# A nanobody against ribonuclease P protein component 4

A methionine on a helix of ribonuclease P protein component 4 offers its flexible, nonpolar side chain to the nanobody. The rest of the site combines charged and aromatic helical residues with hydrophobic groups from strands and loops. Every structure and outcome described here is computed, and none rests on a binding measurement.

Target sequence: MIHRNQDPKLQQIARERIDILFREAKLNPEYANRYVFLARKIAMKLNVKIPKEYKMRYCHNCYKYFTSKNVSIRTNAKTKAVEYRCKACGHANRYGYAREKV

Starting nanobody: QVQLVESGGGSVQAGGSLRLSCAASGSSFFFGAVAWFRQAPGKGREGVAVISESTYYGDAVKGRFTISQDNAKNTLYLQMNSLKPEDTAMYYCAAIPLVLSEDDWTRYKLYLYWGQGTQVTVSS

Predicted structure:
Amino acid sequence: MIHRNQDPKLQQIARERIDILFREAKLNPEYANRYVFLARKIAMKLNVKIPKEYKMRYCHNCYKYFTSKNVSIRTNAKTKAVEYRCKACGHANRYGYAREKV
Amino acid sequence: QVQLVESGGGSVQAGGSLRLSCAASGSSFFFGAVAWFRQAPGKGREGVAVISESTYYGDAVKGRFTISQDNAKNTLYLQMNSLKPEDTAMYYCAAIPLVLSEDDWTRYKLYLYWGQGTQVTVSS
């Protein structure tokens, strides 16, 4: 018996809803934090992952949607990482540099 | 799995015009910033123009170049007018999910997706 959170059809619907929520967050900054919350709730309920590109759009500690004014960006040459630091809570999302030498 | 492919480069005489295109495979809607960079031989990678929360231009191209975007076709454009020999460079399309400010957009290491480039050569 397939549990609801392992049903491929329900999981595909969840991914489509998450896509819609992040498109709406981009278009409607004033509601973006709520859309991130809903997307995370759907992802947990249906056991699906939020794509990396969408996860980069918000703080991984306080889940605020990033704008140009609420995030600071720093590079760390020692670890070869870029840090996206949330100004609201101080947490930094960390990512490796884009593919080298471009 | 996002790929960017530039086109429209070529050779022109000074004073001429070119229009560069960058086609994105997959959805470009998630990009927070999409930009053009250029690199001349022996020089660093220089920001040319970006569309993010606002549109910004490098000082060397203001008034001559225009960046635009057609989201329905997932295509970024650079209209280059009044071309000069110093505009000779490999031109790259670049993108990142995060929005970038006027202070950040020229920092090329921030961009995650890059095209292979298209050559623009402007002769005297």
């Amino acid at each position: 018996m397939i549990h609801r959170n392992q049903d491929p059809k329900l999981q595909q619907i969840a991914r489509e809803r998450i896509d819609i929520l992040f498109r709406e967050a981009k278009l409607n900054p004033e509601y973006a934090n709520r859309y991130v919350f809903l997307a995370r709730k759907i992802a947990m309920k249906l056991n699906v992952k939020i794509p990396k590109e969408y996860k980069m759009r918000y703080c991984h500690n306080c889940y605020k949607y990033f704008t140009s004014k609420n995030v600071s960006i720093r590079t760390n040459a020692k670890t070869k990482a870029v840090e996206y630091r949330c100004k609201a809570c101080g947490h930094a999302n960390r990512y490796g540099y884009a593919r080298e030498k471009v | 799995q996002v790929q960017l492919v530039e086109s429209g480069g070529g050779s022109v005489q000074a004073g001429g015009s070119l229009r560069l295109s960058c086609a994105a495979s997959g959805s470009s809607f998630f990009f927070g910033a999409v930009a053009w960079f250029r690199q001349a031989p022996g020089k660093g990678r220089e920001g040319v123009a970006v569309i993010s929360e606002s549109t910004y231009y490098g000082d060397a191209v203001k008034g001559r170049f225009t960046i635009s975007q057609d989201n329905a076709k997932n295509t970024l454009y650079l209209q280059m007018n009044s071309l000069k020999p110093e505009d000779t460079a490999m031109y790259y399309c670049a993108a990142i999910p995060l929005v970038l400010s006027e202070d950040d957009w020229t920092r090329y290491k921030l961009y995650l997706y890059w095209g292979q480039g298209t050559q623009v050569t402007v002769s005297s």

Numbering runs sequentially along each chain, with no antibody scheme applied. The methionine is target Met56, and at the start Pro97 and Leu112 of the binder's CDR3 loop lie against it. CDR1 meets the helices around target Arg23 and Tyr54, while CDR2 hydrogen-bonds to target Ser68. Each round makes one or more substitutions in the parent, meaning the best binder so far, and is judged against it.

## CDR1 and the helical face

Round 1 is Gly32Tyr. With no side chain, the glycine only grazes target Arg57. The substitution is favored by the calculation and becomes the parent. Tyr32 rests against target Glu53, and its neighbors rearrange: binder Ser27 gains a hydrogen bond to that glutamate, while binder Phe30 leaves target Glu53 and Tyr54, replaces binder Phe29 on target Arg23, and makes a backbone hydrogen bond to target Lys26. The benefit may come from filling empty space, reseating the loop, or both.

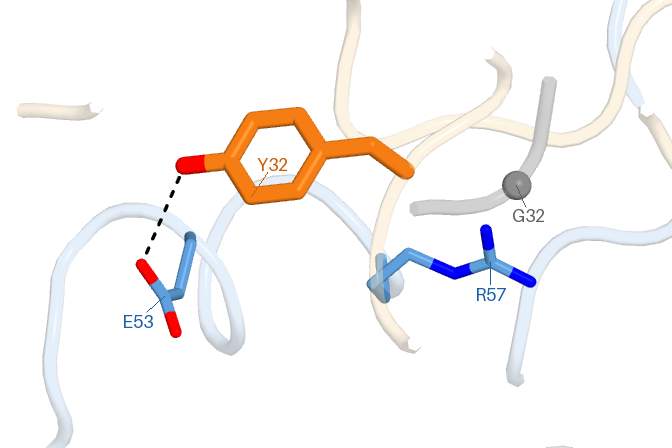
Gly32Tyr beside target Glu53 and Arg57, with the old residue in gray, the new side chain in orange and target residues in blue. Only one of the repeated predictions is pictured each time, with dashes for its possible hydrogen bonds; a bond that most other predictions lack is treated as absent in the text.

## CDR3 around Phe66 and Met56

Round 2, Leu98Met, changes a leucine lying against target Phe66, Ile73 and Tyr84. The variant outperforms the parent in silico and is carried forward. Methionine keeps the aromatic partners and lets go of Ile73. Nearby, binder Val99 picks up target Thr67 and binder Leu110 picks up target Val82, while binder Ile96 loses Tyr84. A longer, unbranched chain probably settles against the rings more easily.

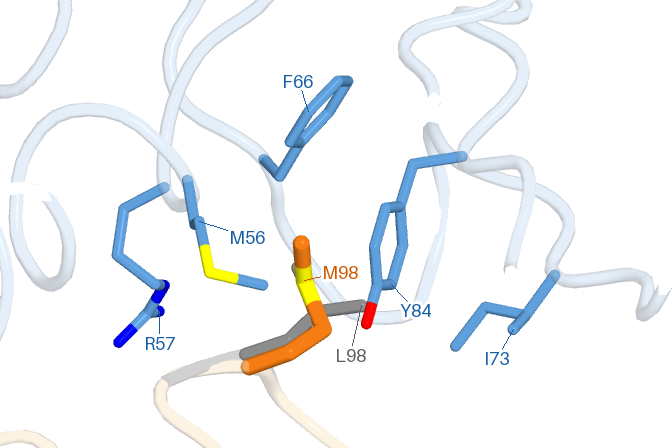
Leu98Met among target Met56, Arg57, Phe66, Ile73 and Tyr84.

In round 3, Leu112Phe enlarges a side chain that rests on target Met56. The calculation finds little difference, so the parent stays. The ring keeps Met56 and reaches target Tyr95, and binder Glu53 settles against target Ser68, but the added contact brings no evident advantage.

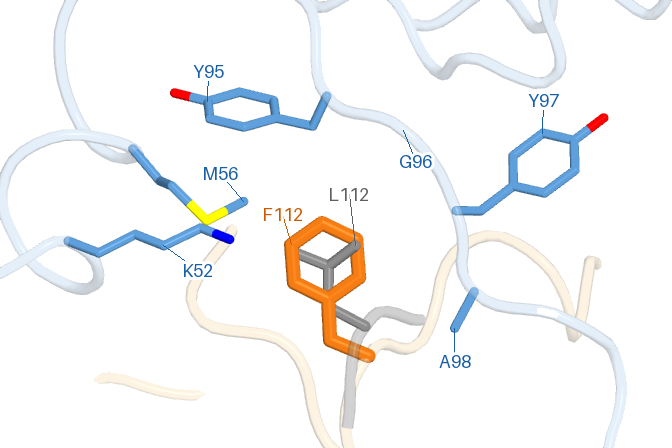
Leu112Phe with target Lys52, Met56 and Tyr95 through Ala98.

Round 4 tries Leu112Ile at the same contact with target Met56. It underperforms in silico and is dropped. Isoleucine still touches Met56, so the contacts do not explain the loss. Branching next to the backbone, which leucine and phenylalanine both lack, may fit poorly here.

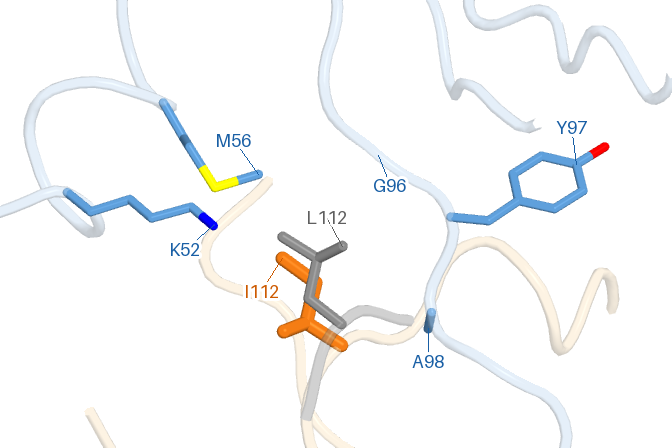
Leu112Ile near target Lys52, Met56 and Gly96 through Ala98.

## The CDR1 aromatics and the middle of CDR3

Round 5 combines Phe31Tyr, Pro97Trp, Met98Leu and Leu100Glu. In the parent, Phe31 lies against target Phe22, Arg23 and Tyr54, Pro97 against target Glu53 and Met56, and Met98 against target Phe66 and Tyr84; Leu100 just brushes target Ile73. The set is strongly disfavored by the calculation and discarded.

Tyr31 loses Arg23 but hydrogen-bonds to Tyr54 and, through its backbone, to target Arg57. Trp97 meets Met56 and Tyr84, Leu98 meets target Phe66, Thr67 and Ile73, and Glu100 touches target Ser72 and bonds to the Ile73 backbone. Meanwhile binder Tyr32 comes off target Glu53, and binder Val99 off target Thr67 and Ser68. Trading a rigid proline for bulky tryptophan could distort CDR3, and the round 2 substitution is reversed, but no single change can be blamed.

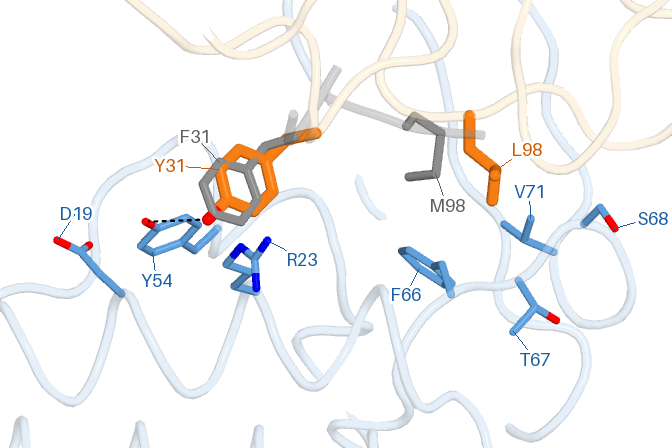
Phe31Tyr and Met98Leu with target residues including Arg23, Tyr54, Phe66 and Thr67.

Round 6 is Phe30Leu. The parent's ring spreads over target Arg23, Lys26 and Leu27, with its backbone bonded to Lys26. This variant underperforms by a wide margin in silico, and Phe30 stays. Leucine retains the hydrogen bond and the Arg23 contact but no longer packs against Lys26 or Leu27. Arginine and lysine have long nonpolar stems, and a broad ring probably covers these and the adjacent leucine as a smaller group cannot.

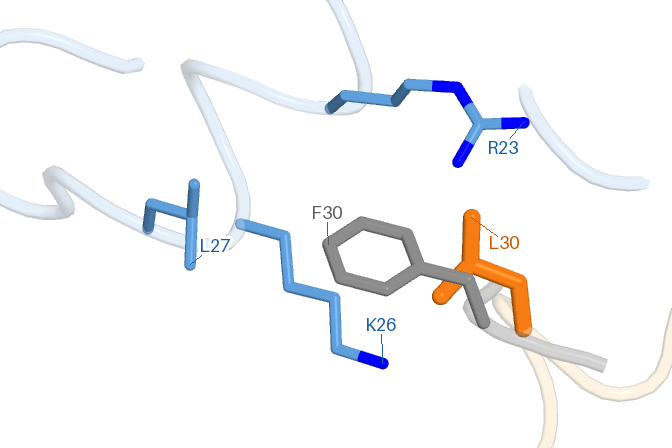
Phe30Leu against target Arg23, Lys26 and Leu27.

## The Ile73 strand and its aromatic neighbors

Round 7, Arg107Val, removes a side chain that hydrogen-bonds to target Thr75 and the backbone of target Ile73. The result is essentially a tie in silico, leaving the parent in place. Valine makes neither bond and only skims Thr75. The arginine's bonds may do little more than replace those that both partners would make with water.

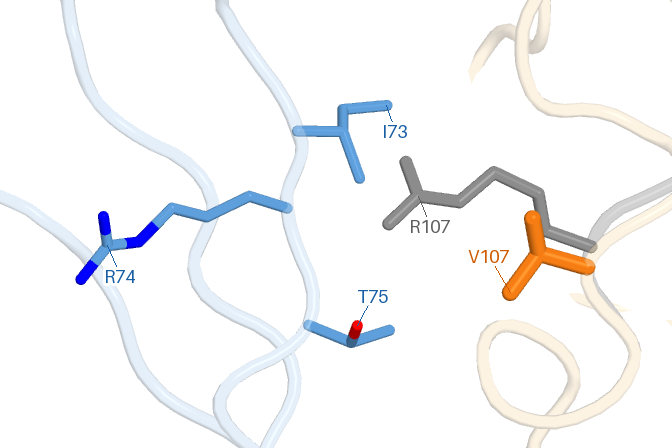
Arg107Val alongside target Ile73, Arg74 and Thr75.

Met98Phe, in round 8, puts a ring where methionine meets target Phe66 and Tyr84. It is neither favored nor disfavored by the calculation, and Met98 is retained. Phenylalanine holds those partners and adds target Met56, Val71 and Ile73, while binder Glu53 gains packing against target Ser68. The patch seems to have room for a ring without rewarding the extra surface.

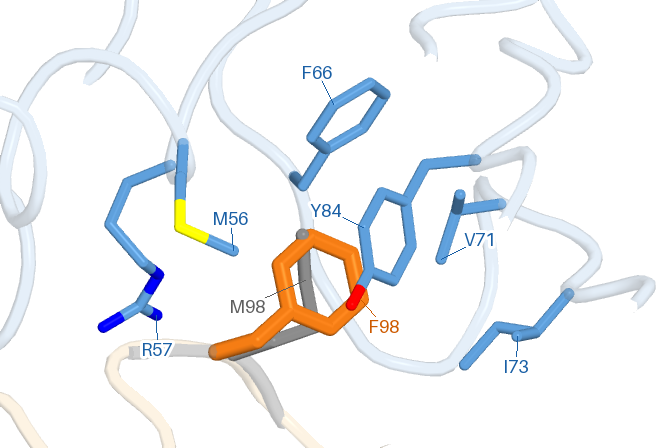
Met98Phe among target Met56, Arg57, Phe66, Val71, Ile73 and Tyr84.

Round 9 makes Met98Ile, again at the contact with target Phe66 and Tyr84. The calculation disfavors it, so the parent stands. Isoleucine touches target Val71, Ile73 and Tyr84 but misses Phe66. Reach is a plausible explanation for the series, since the longer methionine and phenylalanine fare alike, whereas leucine and isoleucine each trail methionine.

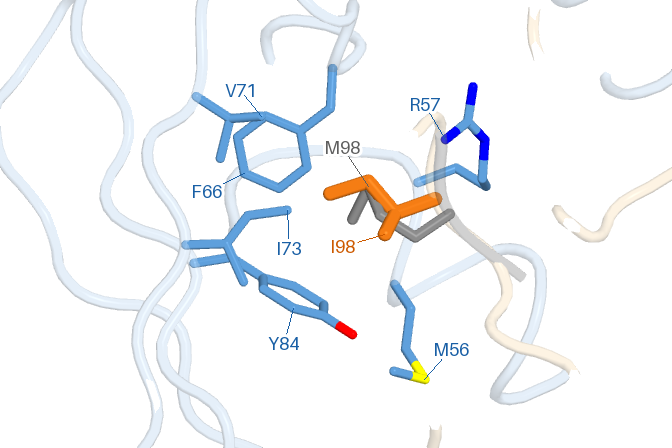
Met98Ile among target Met56, Arg57, Phe66, Val71, Ile73 and Tyr84.

In round 10, Arg107Ser puts a small polar group in place of the arginine bonded to target Ile73 and Thr75. The variant runs level with the parent in silico and is not adopted. Like valine, serine has only glancing contact with Thr75, supporting the idea that these hydrogen bonds add little to predicted affinity.

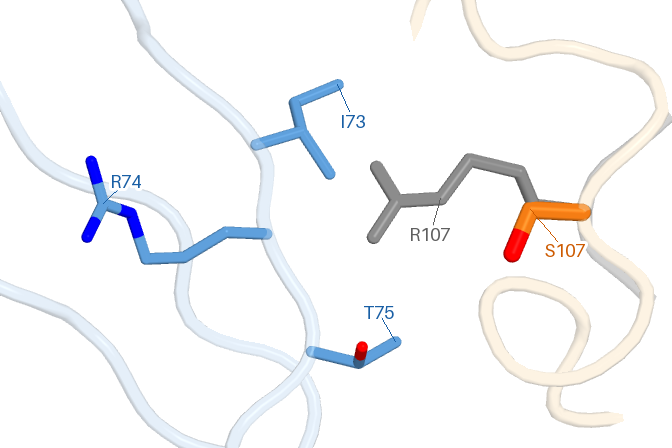
Arg107Ser alongside target Ile73, Arg74 and Thr75.

## The surface around Val82 and Tyr95

Round 11 brings together Ile96Val, Ser101Asp, Lys109Arg and Leu112Phe. Binder Ile96 and Leu112 both lean on target Met56, Lys109 lies against target Tyr97, and Ser101 has no persistent partner. The combination outperforms the parent in silico, and all four substitutions are carried forward.

Val96 only brushes target Met56 and Tyr84, Asp101 still lacks a steady partner, Arg109 stays on Tyr97, and Phe112 spans target Met56, Val82 and Tyr95. Binder Met98 gains target Arg57, while binder Arg107 loses its bond to the target Ile73 backbone. Leu112Phe alone was neutral, so the gain seems to need at least one of its companions. Perhaps the smaller valine gives the ring room to settle, but no variant isolates that.

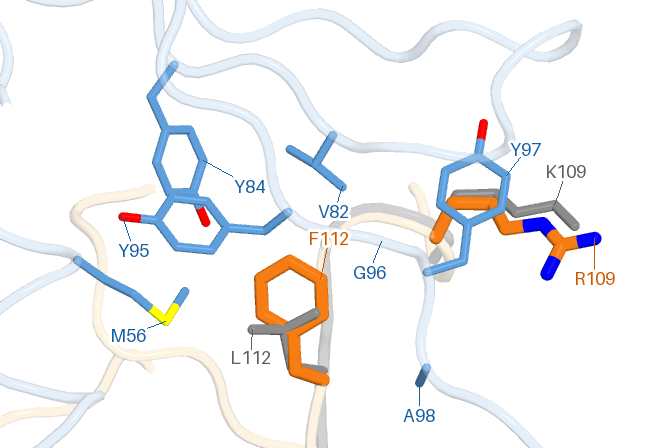
Leu112Phe and Lys109Arg with target residues including Met56, Val82, Tyr95 and Tyr97.

Round 12 makes Ser27Ala, Glu53Gly, Leu110Ser and Phe112Tyr. Binder Ser27 hydrogen-bonds to target Glu53, and the binder's own Glu53 to target Ser68. Leu110 covers target Ile73 and Val82, and Phe112 covers target Met56, Val82 and Tyr95. The calculation heavily disfavors the variant, which is set aside. It cannot be placed reliably on the target, so its contacts are unknown. Stripping away polar anchors together with a hydrophobic contact is a plausible cause, though their shares cannot be separated.

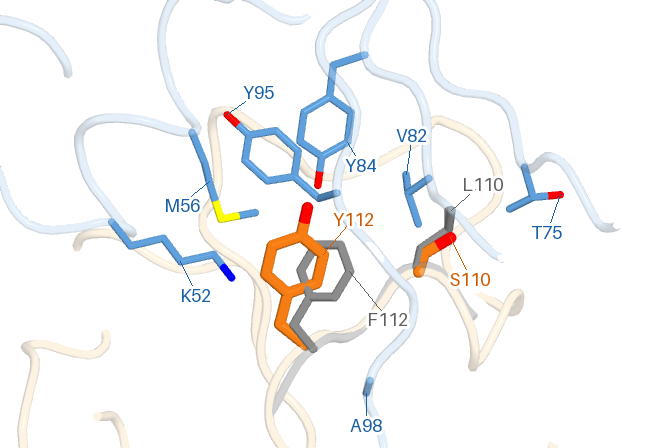
Phe112Tyr and Leu110Ser, laid onto the parent's pose, near target Lys52, Met56, Val82 and Tyr95.

Round 13 combines Ser27Arg, Ser28Pro, Arg107Trp and Phe112Asp. In the parent, Ser27 bonds to target Glu53, Ser28 grazes target Arg23, Arg107 bonds to target Thr75, and Phe112 sits on target Met56, Val82 and Tyr95. The variant underperforms severely in silico and is dropped. Again no dependable binding geometry emerges. A carboxylate would probably be costly on that nonpolar patch, and proline could reshape CDR1, but neither is tested alone.

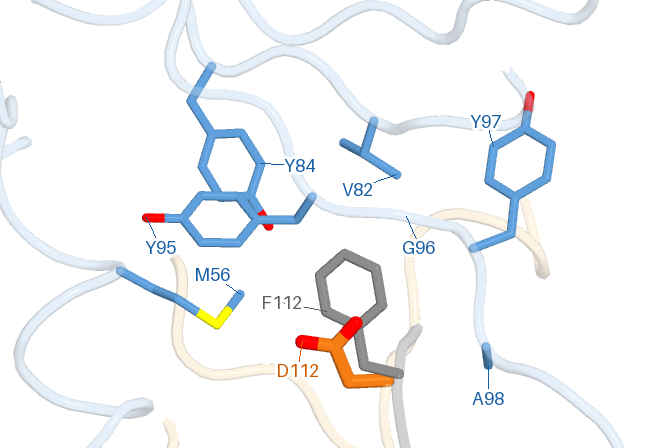
Phe112Asp, superimposed on the parent's pose, near target Met56, Val82, Tyr84 and Tyr95.

## Across the site, from Arg23 to Ile73

Round 14, Phe30Arg, replaces the ring lying over target Arg23, Lys26 and Leu27. It is disfavored by the calculation, and the parent is kept. Arg30 preserves the backbone bond to Lys26 but packs only against Arg23, bringing like charges close; binder Met98 also loses target Arg57. Repulsion may contribute, but uncharged leucine fared poorly too, so the likelier common cause is losing the ring's coverage.

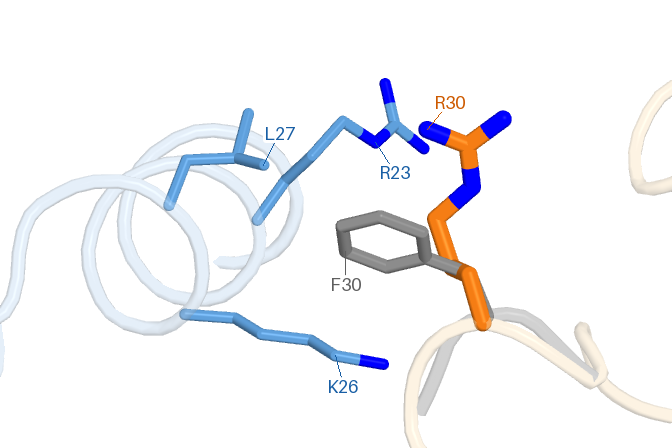
Phe30Arg against target Arg23, Lys26 and Leu27.

Round 15 takes Phe112Tyr alone, adding a hydroxyl to the ring on target Met56, Val82 and Tyr95. The two designs perform about equally in silico, and Phe112 stays. Tyrosine exchanges those partners for packing and a hydrogen bond with target Lys52, apparently an even trade. This suggests that round 12's large loss involves its other substitutions.

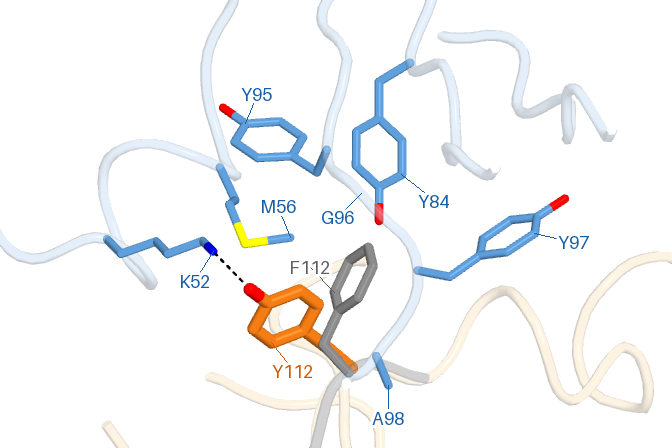
Phe112Tyr with target residues including Lys52, Met56, Tyr84 and Tyr95.

Round 16 is Leu100Phe, at a leucine that scarcely reaches target Ile73. The calculation shows no clear preference, so the parent remains. The ring now packs against Ile73, binder Glu53 adds packing and a bond to the backbone of target Ser68, and binder Arg107 regains its bond to the Ile73 backbone. Binder Met98 loses target Arg57, however, and these changes may offset one another or simply matter little.

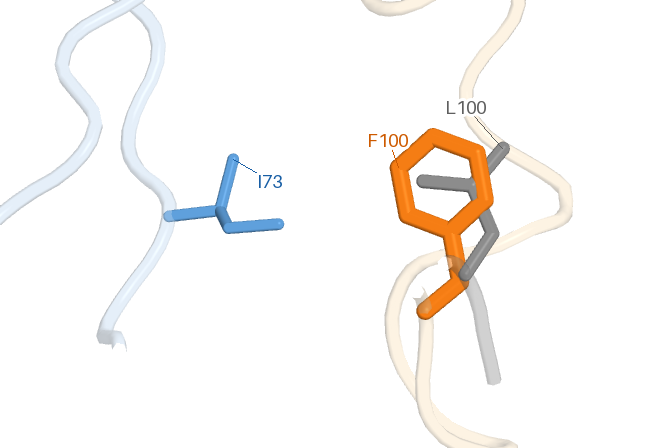
Leu100Phe next to target Ile73.

## The whole interface

The best design is the one from round 11, carrying Gly32Tyr, Ile96Val, Leu98Met, Ser101Asp, Lys109Arg and Leu112Phe. It far outperforms the starting nanobody in silico, and its interface is predicted with confidence.

Final nanobody: QVQLVESGGGSVQAGGSLRLSCAASGSSFFFYAVAWFRQAPGKGREGVAVISESTYYGDAVKGRFTISQDNAKNTLYLQMNSLKPEDTAMYYCAAVPMVLDEDDWTRYRLYFYWGQGTQVTVSS

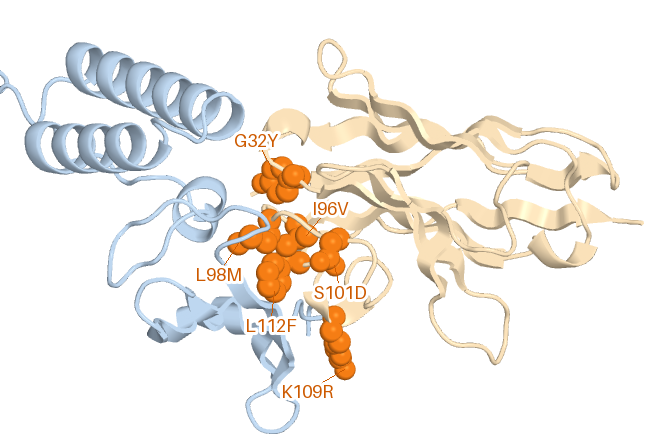
The final complex, with the target in pale blue, the binder in pale orange and side chains that differ from the start as orange spheres.

On the target's helices, the predictions favor an aromatic CDR1: phenylalanine at binder position 30 over target Arg23, Lys26 and Leu27, and tyrosine at 32 against target Glu53. In CDR3 they favor a hydrophobic side chain with reach at 98, methionine or phenylalanine, meeting target Phe66 and Tyr84. Binder position 112, beside target Met56, accepts leucine, phenylalanine or tyrosine. Position 107 tolerates small residues, and 100 takes leucine or phenylalanine. Binder Val96, Asp101 and Arg109 are supported only as a group with Phe112.

The predictions argue against leucine or arginine at binder position 30, and against isoleucine at 98 or 112. The binder's hydrogen-bonding Ser27 and Glu53 and its nonpolar Phe31, Pro97 and Leu110 are prudent to keep, and aspartate at 112 prudent to avoid, although that evidence comes only from combined substitutions. Extra contacts alone are a poor guide here, as the calculation appears to reward side chains whose shape suits the target's nonpolar surfaces.